Reshaping a nanobody against a universal stress protein

The target was a universal stress protein family member from Anaerotignum, or possibly one domain of it. The binding site lay along a loop near its C-terminus and on the surrounding helices.

Target sequence: MKTKKENILVLVTAGKESKRFMELAKDAAKAGNGDLYILHVAQGENILESGEMYEMQRLANYGCRLGGQVCLCCEQDVAAYISRFAREKDITGVLLEPPVKKEKKSIWKELLERIAALLPPGTCLLSERELAAAAV

Starting nanobody sequence: QVQLVESGGGLVQAGGTLKLSCAASGSNLRPPEMAWYRQAPGKQRELVASITWLRVTNYADSVKGRFTISKDNAENTLYLRMNSLKPEDTAVYYCKATWLLVDGYVDYWGQGTQVTVSS

Structure prediction before any mutation:
């Protein structure tokens, strides 16, 4: 039986849940016989603070140890970049790490809506709910 | 706007076979989960079978071994092949697809297709 390869992209925020989201995405990629991609995209010229750059480096190293390809980028249109990335890497499932709290949730909702509109046809948007259920 | 269109229902004698189809349209994205439910007269709607984006399946005990859920990702079409049908399988069968949206999951339902199994 021929099984379709499921390449998984996880979008991380350098938050306290980022390692867990990377692990979920790795498990999903393994279950789908595909590759793991880890992406952090900062909007515009908003460069991470020195401390956040250090944490992103630690997360990038962790992502590499999980066997993932790690990309850290700055872009004006984050959703458009994610769409191009998904096309270029043949991404079939996208897991998004939600922001830590409140004032960023409306921006997150707008980003999610735009990502959903721009992703290549056949892409599956995923949450931790689907990935936790798949571990059963 | 997402639409689910079901087909394949009908009248069949006990022991017979039917194949239900559900075509999803209105979204370019693949739903993370699709399912078949059924509702017999006077009963609550119950899960018959489900399939995830990784093709992991789950079946109600009453249909396990007799029914097979599958999907064609290229056409966003969900199938239910029903073998060894029994009168107690008589029900309206509904296709369900679930998508992740901003405020959580949204379920979309088909119109239902009648399956009647005679003795």
């Amino acid at each position: 039986m021929k099984t379709k390869k499921e390449n998984i992209l996880v979008l991380v925020t350098a938050g306290k849940e980022s390692k867990r989201f990377m692990e979920l995405a790795k498990d999903a990629a393994k279950a789908g016989n595909g590759d793991l991609y880890i992406l952090h995209v900062a909007q515009g010229e908003n460069i991470l603070e020195s401390g956040e750059m250090y944490e992103m480096q630690r997360l990038a190293n962790y992502g590499c140890r999980l066997g993932g390809q790690v990309c850290l980028c700055c872009e004006q249109d984050v959703a458009a970049y994610i769409s191009r990335f998904a096309r270029e890497k043949d991404i079939t499932g996208v897991l998004l790490e939600p922001p830590v709290k409140k004032e960023k949730k409306s921006i997150w909702k707008e980003l999610l809506e735009r990502i959903a509109a721009l992703l290549p046809p056949g892409t599956c948007l995923l949450s931790e709910r689907e990935l936790a259920a798949a571990a059963v | 706007q997402v639409q689910l269109v079901e087909s394949g229902g009908g009248l069949v004698q006990a022991g017979g076979t039917l194949k239900l189809s559900c075509a999803a349209s209105g979204s370019n994205l693949r739903p993370p989960e699709m399912a078949w439910y059924r509702q017999a007269p006077g009963k609550q709607r119950e899960l018959v079978a489900s399939i995830t984006w990784l093709r992991v399946t789950n079946y109600a005990d009453s249909v396990k071994g007799r029914f097979t859920i599958s999907k064609d990702n290229a056409e966003n079409t969900l199938y239910l092949r029903m073998n060894s049908l029994k009168p107690e399988d008589t029900a309206v069968y509904y296709c369900k697809a679930t998508w992740l949206l901003v405020d959580g999951y949204v379920d979309y339902w088909g119109q239902g297709t009648q399956v009647t199994v005679s003795s």

All structures and effects on binding described here were predicted by computer, not measured in a laboratory. Each variant was built on the best design so far, called the template, and compared with it. Replacements refer to the binder, and the partners a binder residue touches belong to the target.

The first variant combined P32V, T52N and Y105N. Binder Pro32 lay against target Cys124 and Glu130, Thr52 had no lasting partner, and Tyr105 hydrogen-bonded to Ser127 and Glu130 while resting on Arg129. These replacements probably left binding about as tight, according to the prediction, and the template was kept. Val32 touched the same residues as proline, whereas Asn105 retained only the bond to Glu130. The changes may have been mild, or may have offset one another.

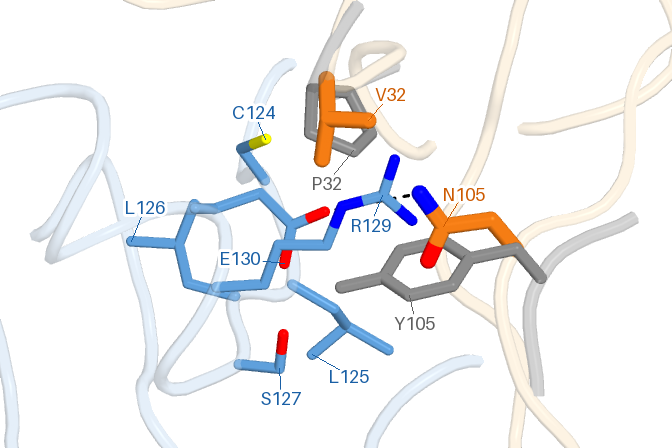
P32V and Y105N near target Cys124, Ser127 and Glu130, with old side chains gray, new ones orange and target residues blue. Here and below, any dashes link polar atoms that lie close in one sampled model; the text counts only contacts that most of the models share.

Next came P32L, L54V and R55K. Binder Pro32 touched Cys124 and Glu130, Leu54 met Ala31, and Arg55 formed a salt bridge with Glu6. The modelled interaction lost strength against the template. Leu32 added target Leu126, but Val54 and Lys55 only grazed the surface, and binder Trp53 lost Ala28. Although lysine kept the positive charge, it did not keep the salt bridge, which may have contributed.

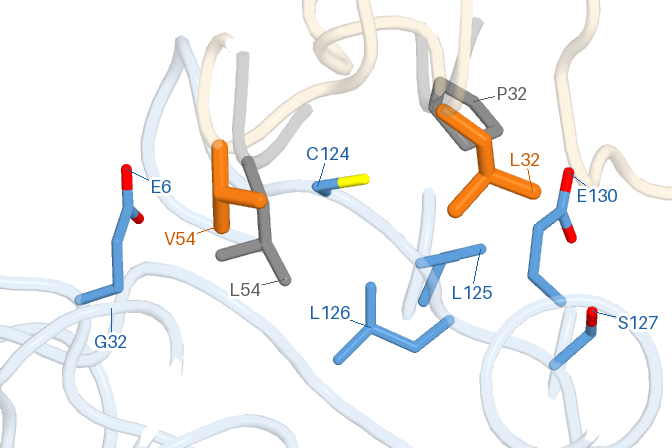
P32L and L54V with target Glu6, Cys124, Leu126 and Glu130.

L29I, R30I and L100I put isoleucine into two binder loops, CDR1 and CDR3. Leu29 had rested on target Ala116, Thr123 and Leu125, and Leu100 on Leu126 and Ser127. Binder Arg30 had paired with Glu6 and hydrogen-bonded to the backbone of Thr92, Gly122 and Thr123. This variant was expected to bind far less tightly than the template, and it could not be placed reliably on the target. Losing arginine's polar contacts was a plausible cause, though not an isolated one.

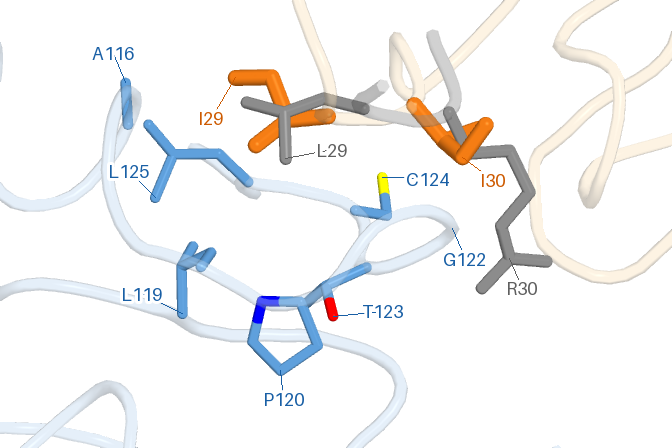
R30I and L29I near target Ala116, Gly122, Thr123 and Leu125.

Another variant carried P32V, L100N and V106P. Binder Pro32 sat on Cys124 and Glu130, Leu100 sat on Leu126 and Ser127, and Val106 made no consistent contact. Introducing them gave a predicted improvement in binding, and this variant became the template. Asn100 lay against target Leu125 and hydrogen-bonded to Glu130, Val32 kept proline's partners, and Pro106 had none. An amide can bond to a carboxylate as leucine cannot, which may explain the gain, although Pro106 could also have stiffened CDR3.

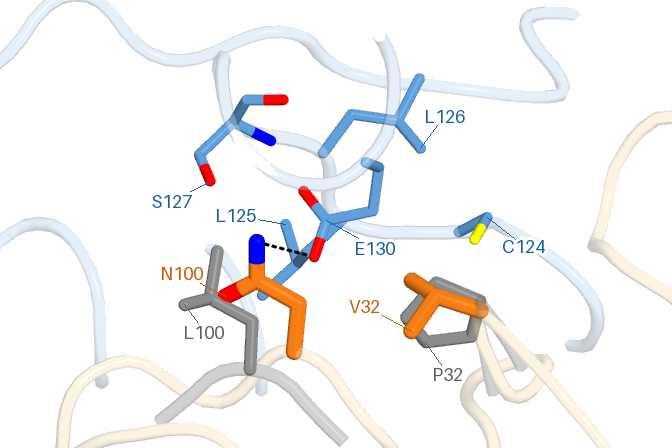
L100N and P32V beside target Cys124, Leu125 and Glu130.

L29S and D103R followed. In this template, Leu29 touched target Leu119 and Leu125, and Asp103 formed a salt bridge with target Lys109. The pair was predicted to leave the nanobody binding much less tightly. Arg103 found a new salt bridge with Glu113, but Ser29 only brushed the target, and binder Asn28 lost its hold on Pro121 and Gly122. Serine was probably too small and polar for this hydrophobic patch.

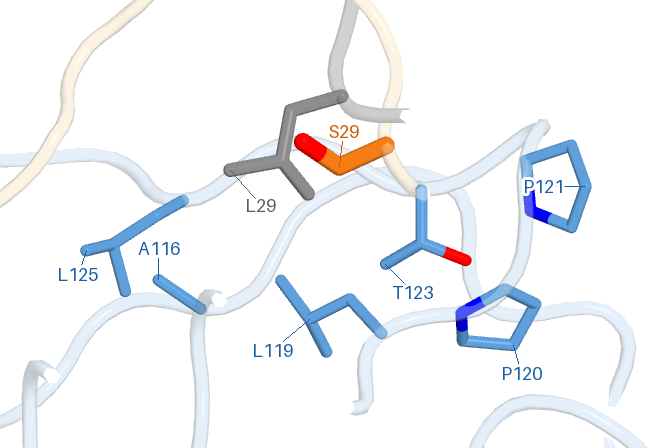
L29S among target Ala116, Leu119, Pro121 and Leu125.

L29F and V32I enlarged binder Leu29, which lay on Leu119 and Leu125, and Val32, which lay on Cys124 and Glu130. The computed interaction lost a great deal of strength against the template. No dependable arrangement of the complex emerged, so crowding by the larger side chains remained a conjecture.

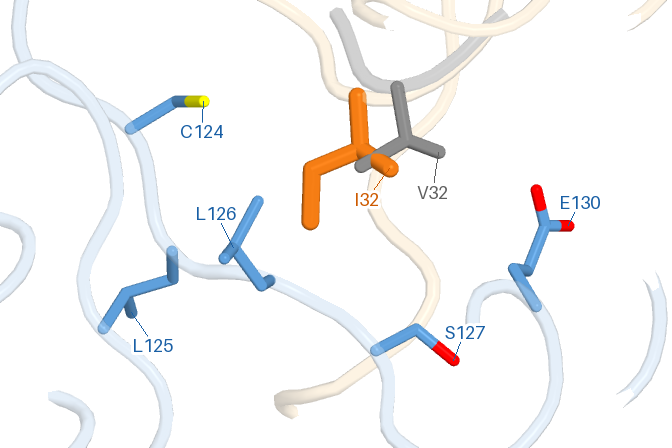
V32I with target Cys124, Leu126 and Glu130.

T98R and V102R added positive charge to CDR3. Thr98 had no regular partner, while Val102 touched target Lys109, Leu112 and Glu113. This variant was expected to bind more tightly than the template, and it took over that role. Arg102 lay against target Glu113, and binder Asn100 gained a hydrogen bond to the backbone of Leu125. Arginine beside an acidic residue may have helped, despite Arg98 approaching the like charge of target Arg129.

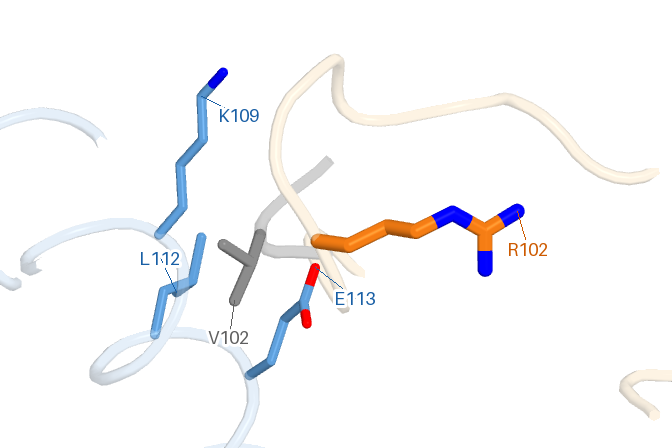
V102R beside target Lys109, Leu112 and Glu113.

N28L, N100E and L101T were then combined. Binder Asn28 touched Pro121 and bonded to Gly122 through its backbone, Asn100 bonded to Leu125 and Glu130, and Leu101 skimmed Leu112, Glu113 and Ala116. Introducing these brought a steep decline in predicted binding. The binder's position became uncertain, but glutamate at position 100 would plausibly repel target Glu130, and its charged side chain could not donate asparagine's hydrogen bonds.

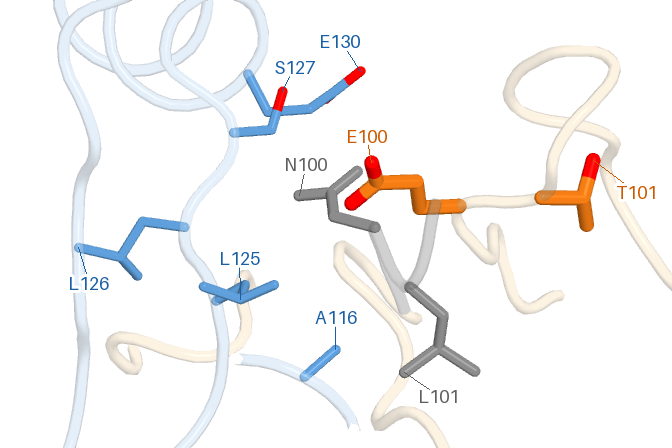
N100E and L101T near target Ala116, Leu125 and Glu130.

N100L and R102V restored two starting residues, removing the asparagine bonded to target Leu125 and Glu130 and the arginine on target Glu113. By prediction, this left the nanobody binding less tightly. Leu100 lay along Leu125, Leu126 and Ser127 without hydrogen bonds, and Val102 met Lys109 and Glu113. Binder Tyr105 regained contacts, but these apparently did not make up for the lost polar side chains.

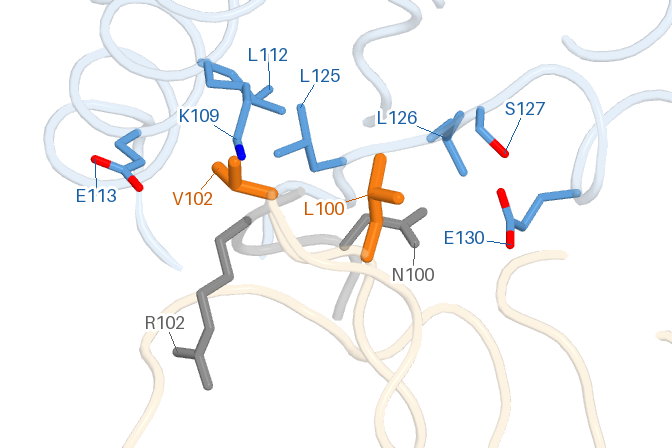
N100L and R102V with target Lys109, Glu113, Leu125 and Glu130.

The next variant held N28R, L29Y and D103W. Binder Asn28 had engaged Pro121 and Gly122, Leu29 had covered Ala116, Thr123 and Leu125, and Asp103 had paired with Lys109. Its modelled interaction was weaker than the template's. Arg28 and Tyr29 bonded to the target backbone at Leu119 and Ala116, respectively, and Trp103 reached Leu96 and Leu112. However, the Lys109 salt bridge vanished, as did the bonds from binder Arg30 to Thr92 and Gly122, and these losses may have outweighed the gains.

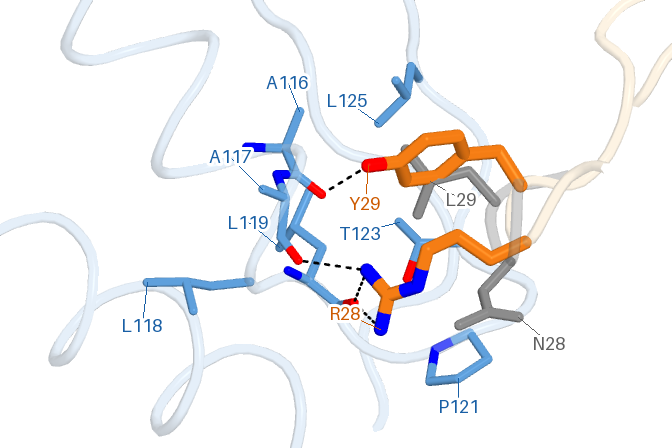
L29Y and N28R near target Ala116, Leu119, Pro121 and Leu125.

V32I and R102Y altered binder Val32, then touching Leu126 and Glu130, and Arg102, touching Glu113. The variant was expected to bind less tightly than the template. Ile32 met Cys124 and Glu130, and Tyr102 met Leu112 and Glu113, while binder Asn100 lost its bond to Leu125. Either the extra bulk or the missing charge could have been responsible.

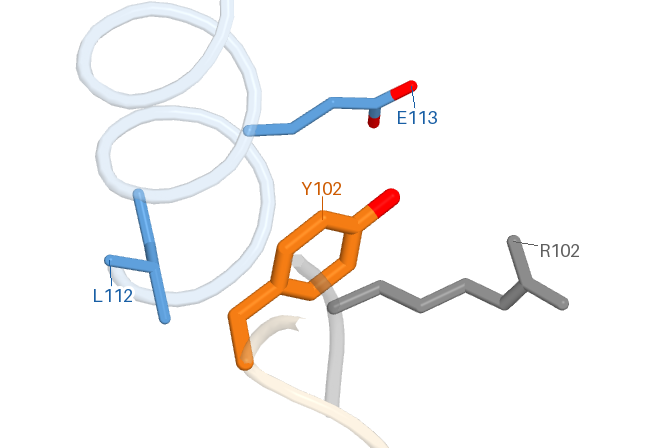
R102Y beside target Leu112 and Glu113.

V56G came together with R98T and R102V. Binder Val56 had no stable contact, Arg98 stood near Arg129, and Arg102 rested on Glu113. Making these replacements produced a decline in computed binding. Gly56 and Thr98 had no lasting partners, Val102 recovered its original ones, and binder Arg30 lost its bonds to Thr92 and Gly122. This again suggested that at least one of the CDR3 arginines was useful, although glycine might also have loosened CDR2.

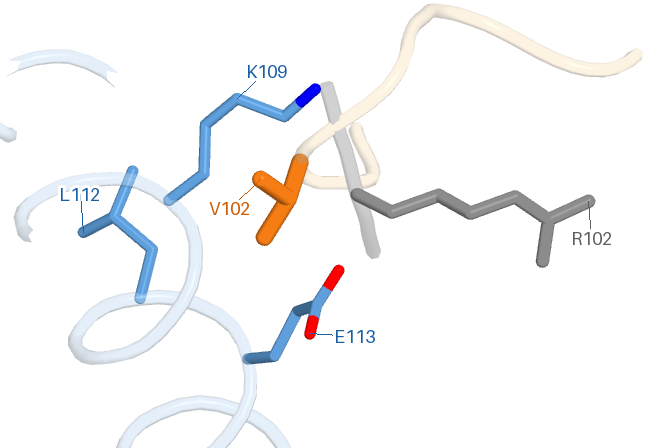
R102V with target Lys109, Leu112 and Glu113.

L54Y and Y105I replaced binder Leu54, which now lay on Glu6, and Tyr105, which lay on Ser127. They were predicted to leave binding far less tight. Tyr54 touched target Ala134 instead, Ile105 scarcely reached Arg129, and binder Arg30 again lost its bonds to Thr92 and Gly122. The replacements may have disturbed both the Glu6 and Ser127 regions of the site.

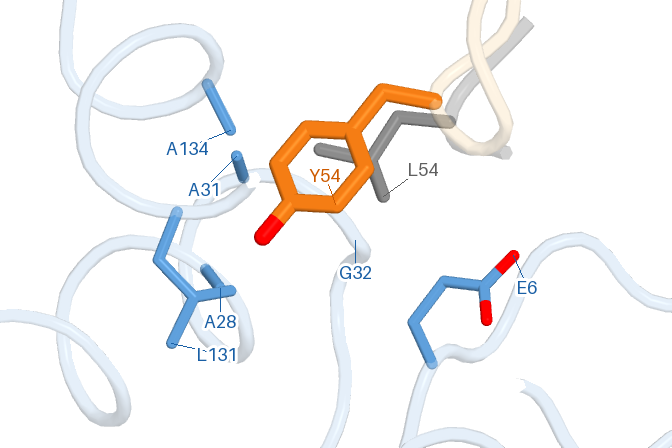
L54Y among target Glu6, Ala31, Leu131 and Ala134.

V32F and D103S changed the binder's valine on Leu126 and Glu130 and its aspartate paired with Lys109. The predicted interaction fell far below that of the template, with no trustworthy bound position. Phenylalanine may have been too large for its space, and serine could not supply a salt bridge.

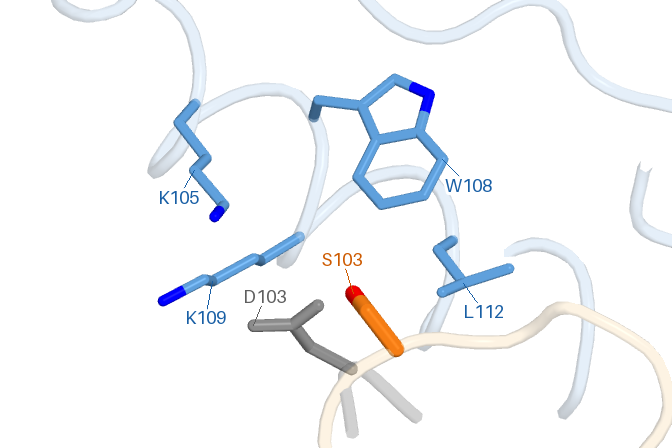
D103S near target Trp108, Lys109 and Leu112, with the variant superimposed on the earlier design's pose.

W99L and L101M lay on either side of binder Asn100. Trp99 had no persistent contact, and Leu101 only skimmed target Leu112, Glu113 and Ala116. This variant was expected to bind more tightly, and it became the template. Both new residues brushed target Leu125, and Met101 kept leucine's light contacts. Such faint touches did not explain the gain.

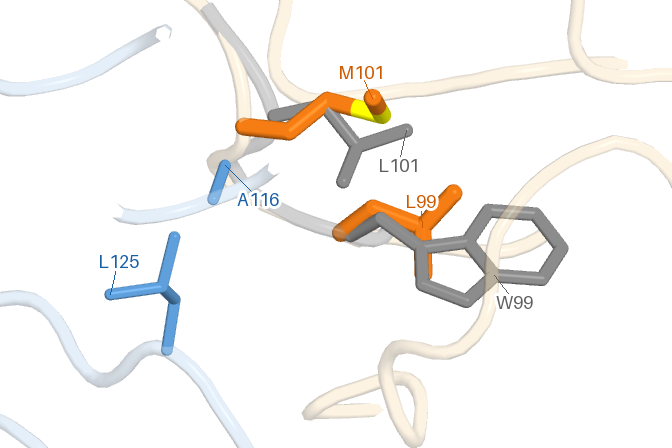
L101M and W99L near target Ala116 and Leu125.

L54A and M101R replaced binder Leu54, on Glu6, and Met101, lightly touching Leu112, Glu113, Ala116 and Leu125. Introducing them gave a large decline in predicted binding. Arg101 formed a salt bridge with Glu113, but Ala54 kept no regular contact, and binder Arg30 lost its bond to Gly122. Trimming position 54, or placing a charge beside mostly hydrophobic residues, may have cost more than the bridge returned.

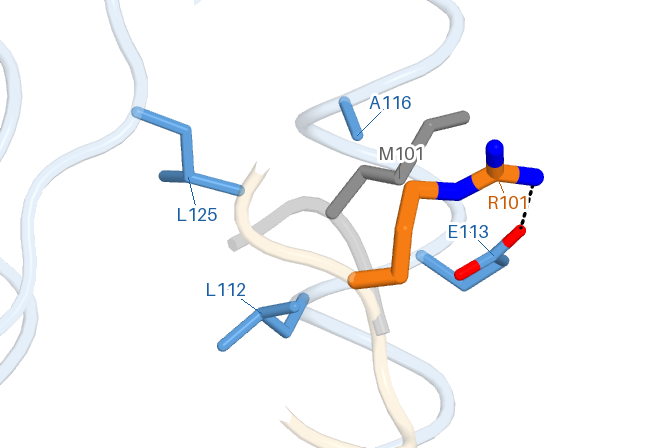
M101R with target Leu112, Glu113, Ala116 and Leu125.

The best design therefore carried P32V, T98R, W99L, L100N, L101M, V102R and V106P, and was predicted to bind far better than the starting nanobody.

Final sequence: QVQLVESGGGLVQAGGTLKLSCAASGSNLRPVEMAWYRQAPGKQRELVASITWLRVTNYADSVKGRFTISKDNAENTLYLRMNSLKPEDTAVYYCKARLNMRDGYPDYWGQGTQVTVSS

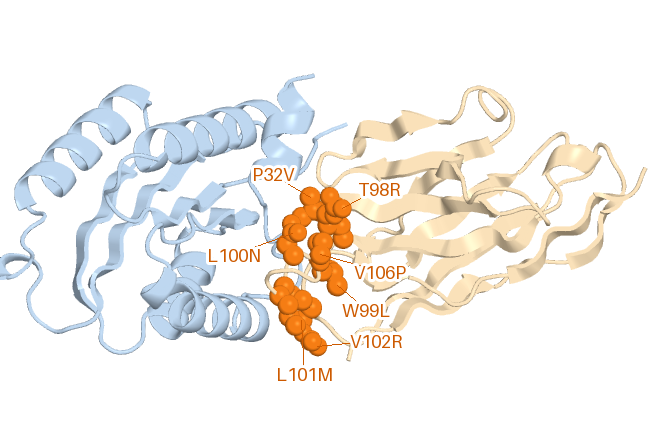
The final complex, with the target pale blue, the binder pale orange and side chains differing from the start as orange spheres.

Overall, the predictions favored a binder that gripped the target loop from Pro121 to Leu126. In CDR1, this meant backbone bonding from Asn28, leucine at 29 against Ala116, Leu119 and Leu125, arginine at 30 for Glu6 and the nearby backbone, and a compact residue such as valine at 32. In CDR2, Trp53 covered a largely hydrophobic patch including Ile8, Ala28 and Leu126, though it was never varied, and Leu54 rested on Glu6.

In CDR3, the predictions favored asparagine at 100, bonding to Leu125 and Glu130, flanked by leucine and methionine. They also favored the pair of Arg102, beside target Glu113, and Arg98, which ultimately formed a salt bridge with Glu130. Binder Asp103 stayed against Lys109. Variants fared worse when they replaced binder Leu29, Arg30, Leu54 or Asp103, enlarged position 32 beyond valine, or put an acid at 100 or arginine at 101. Because replacements always came in groups, these preferences remained inferences about the individual positions.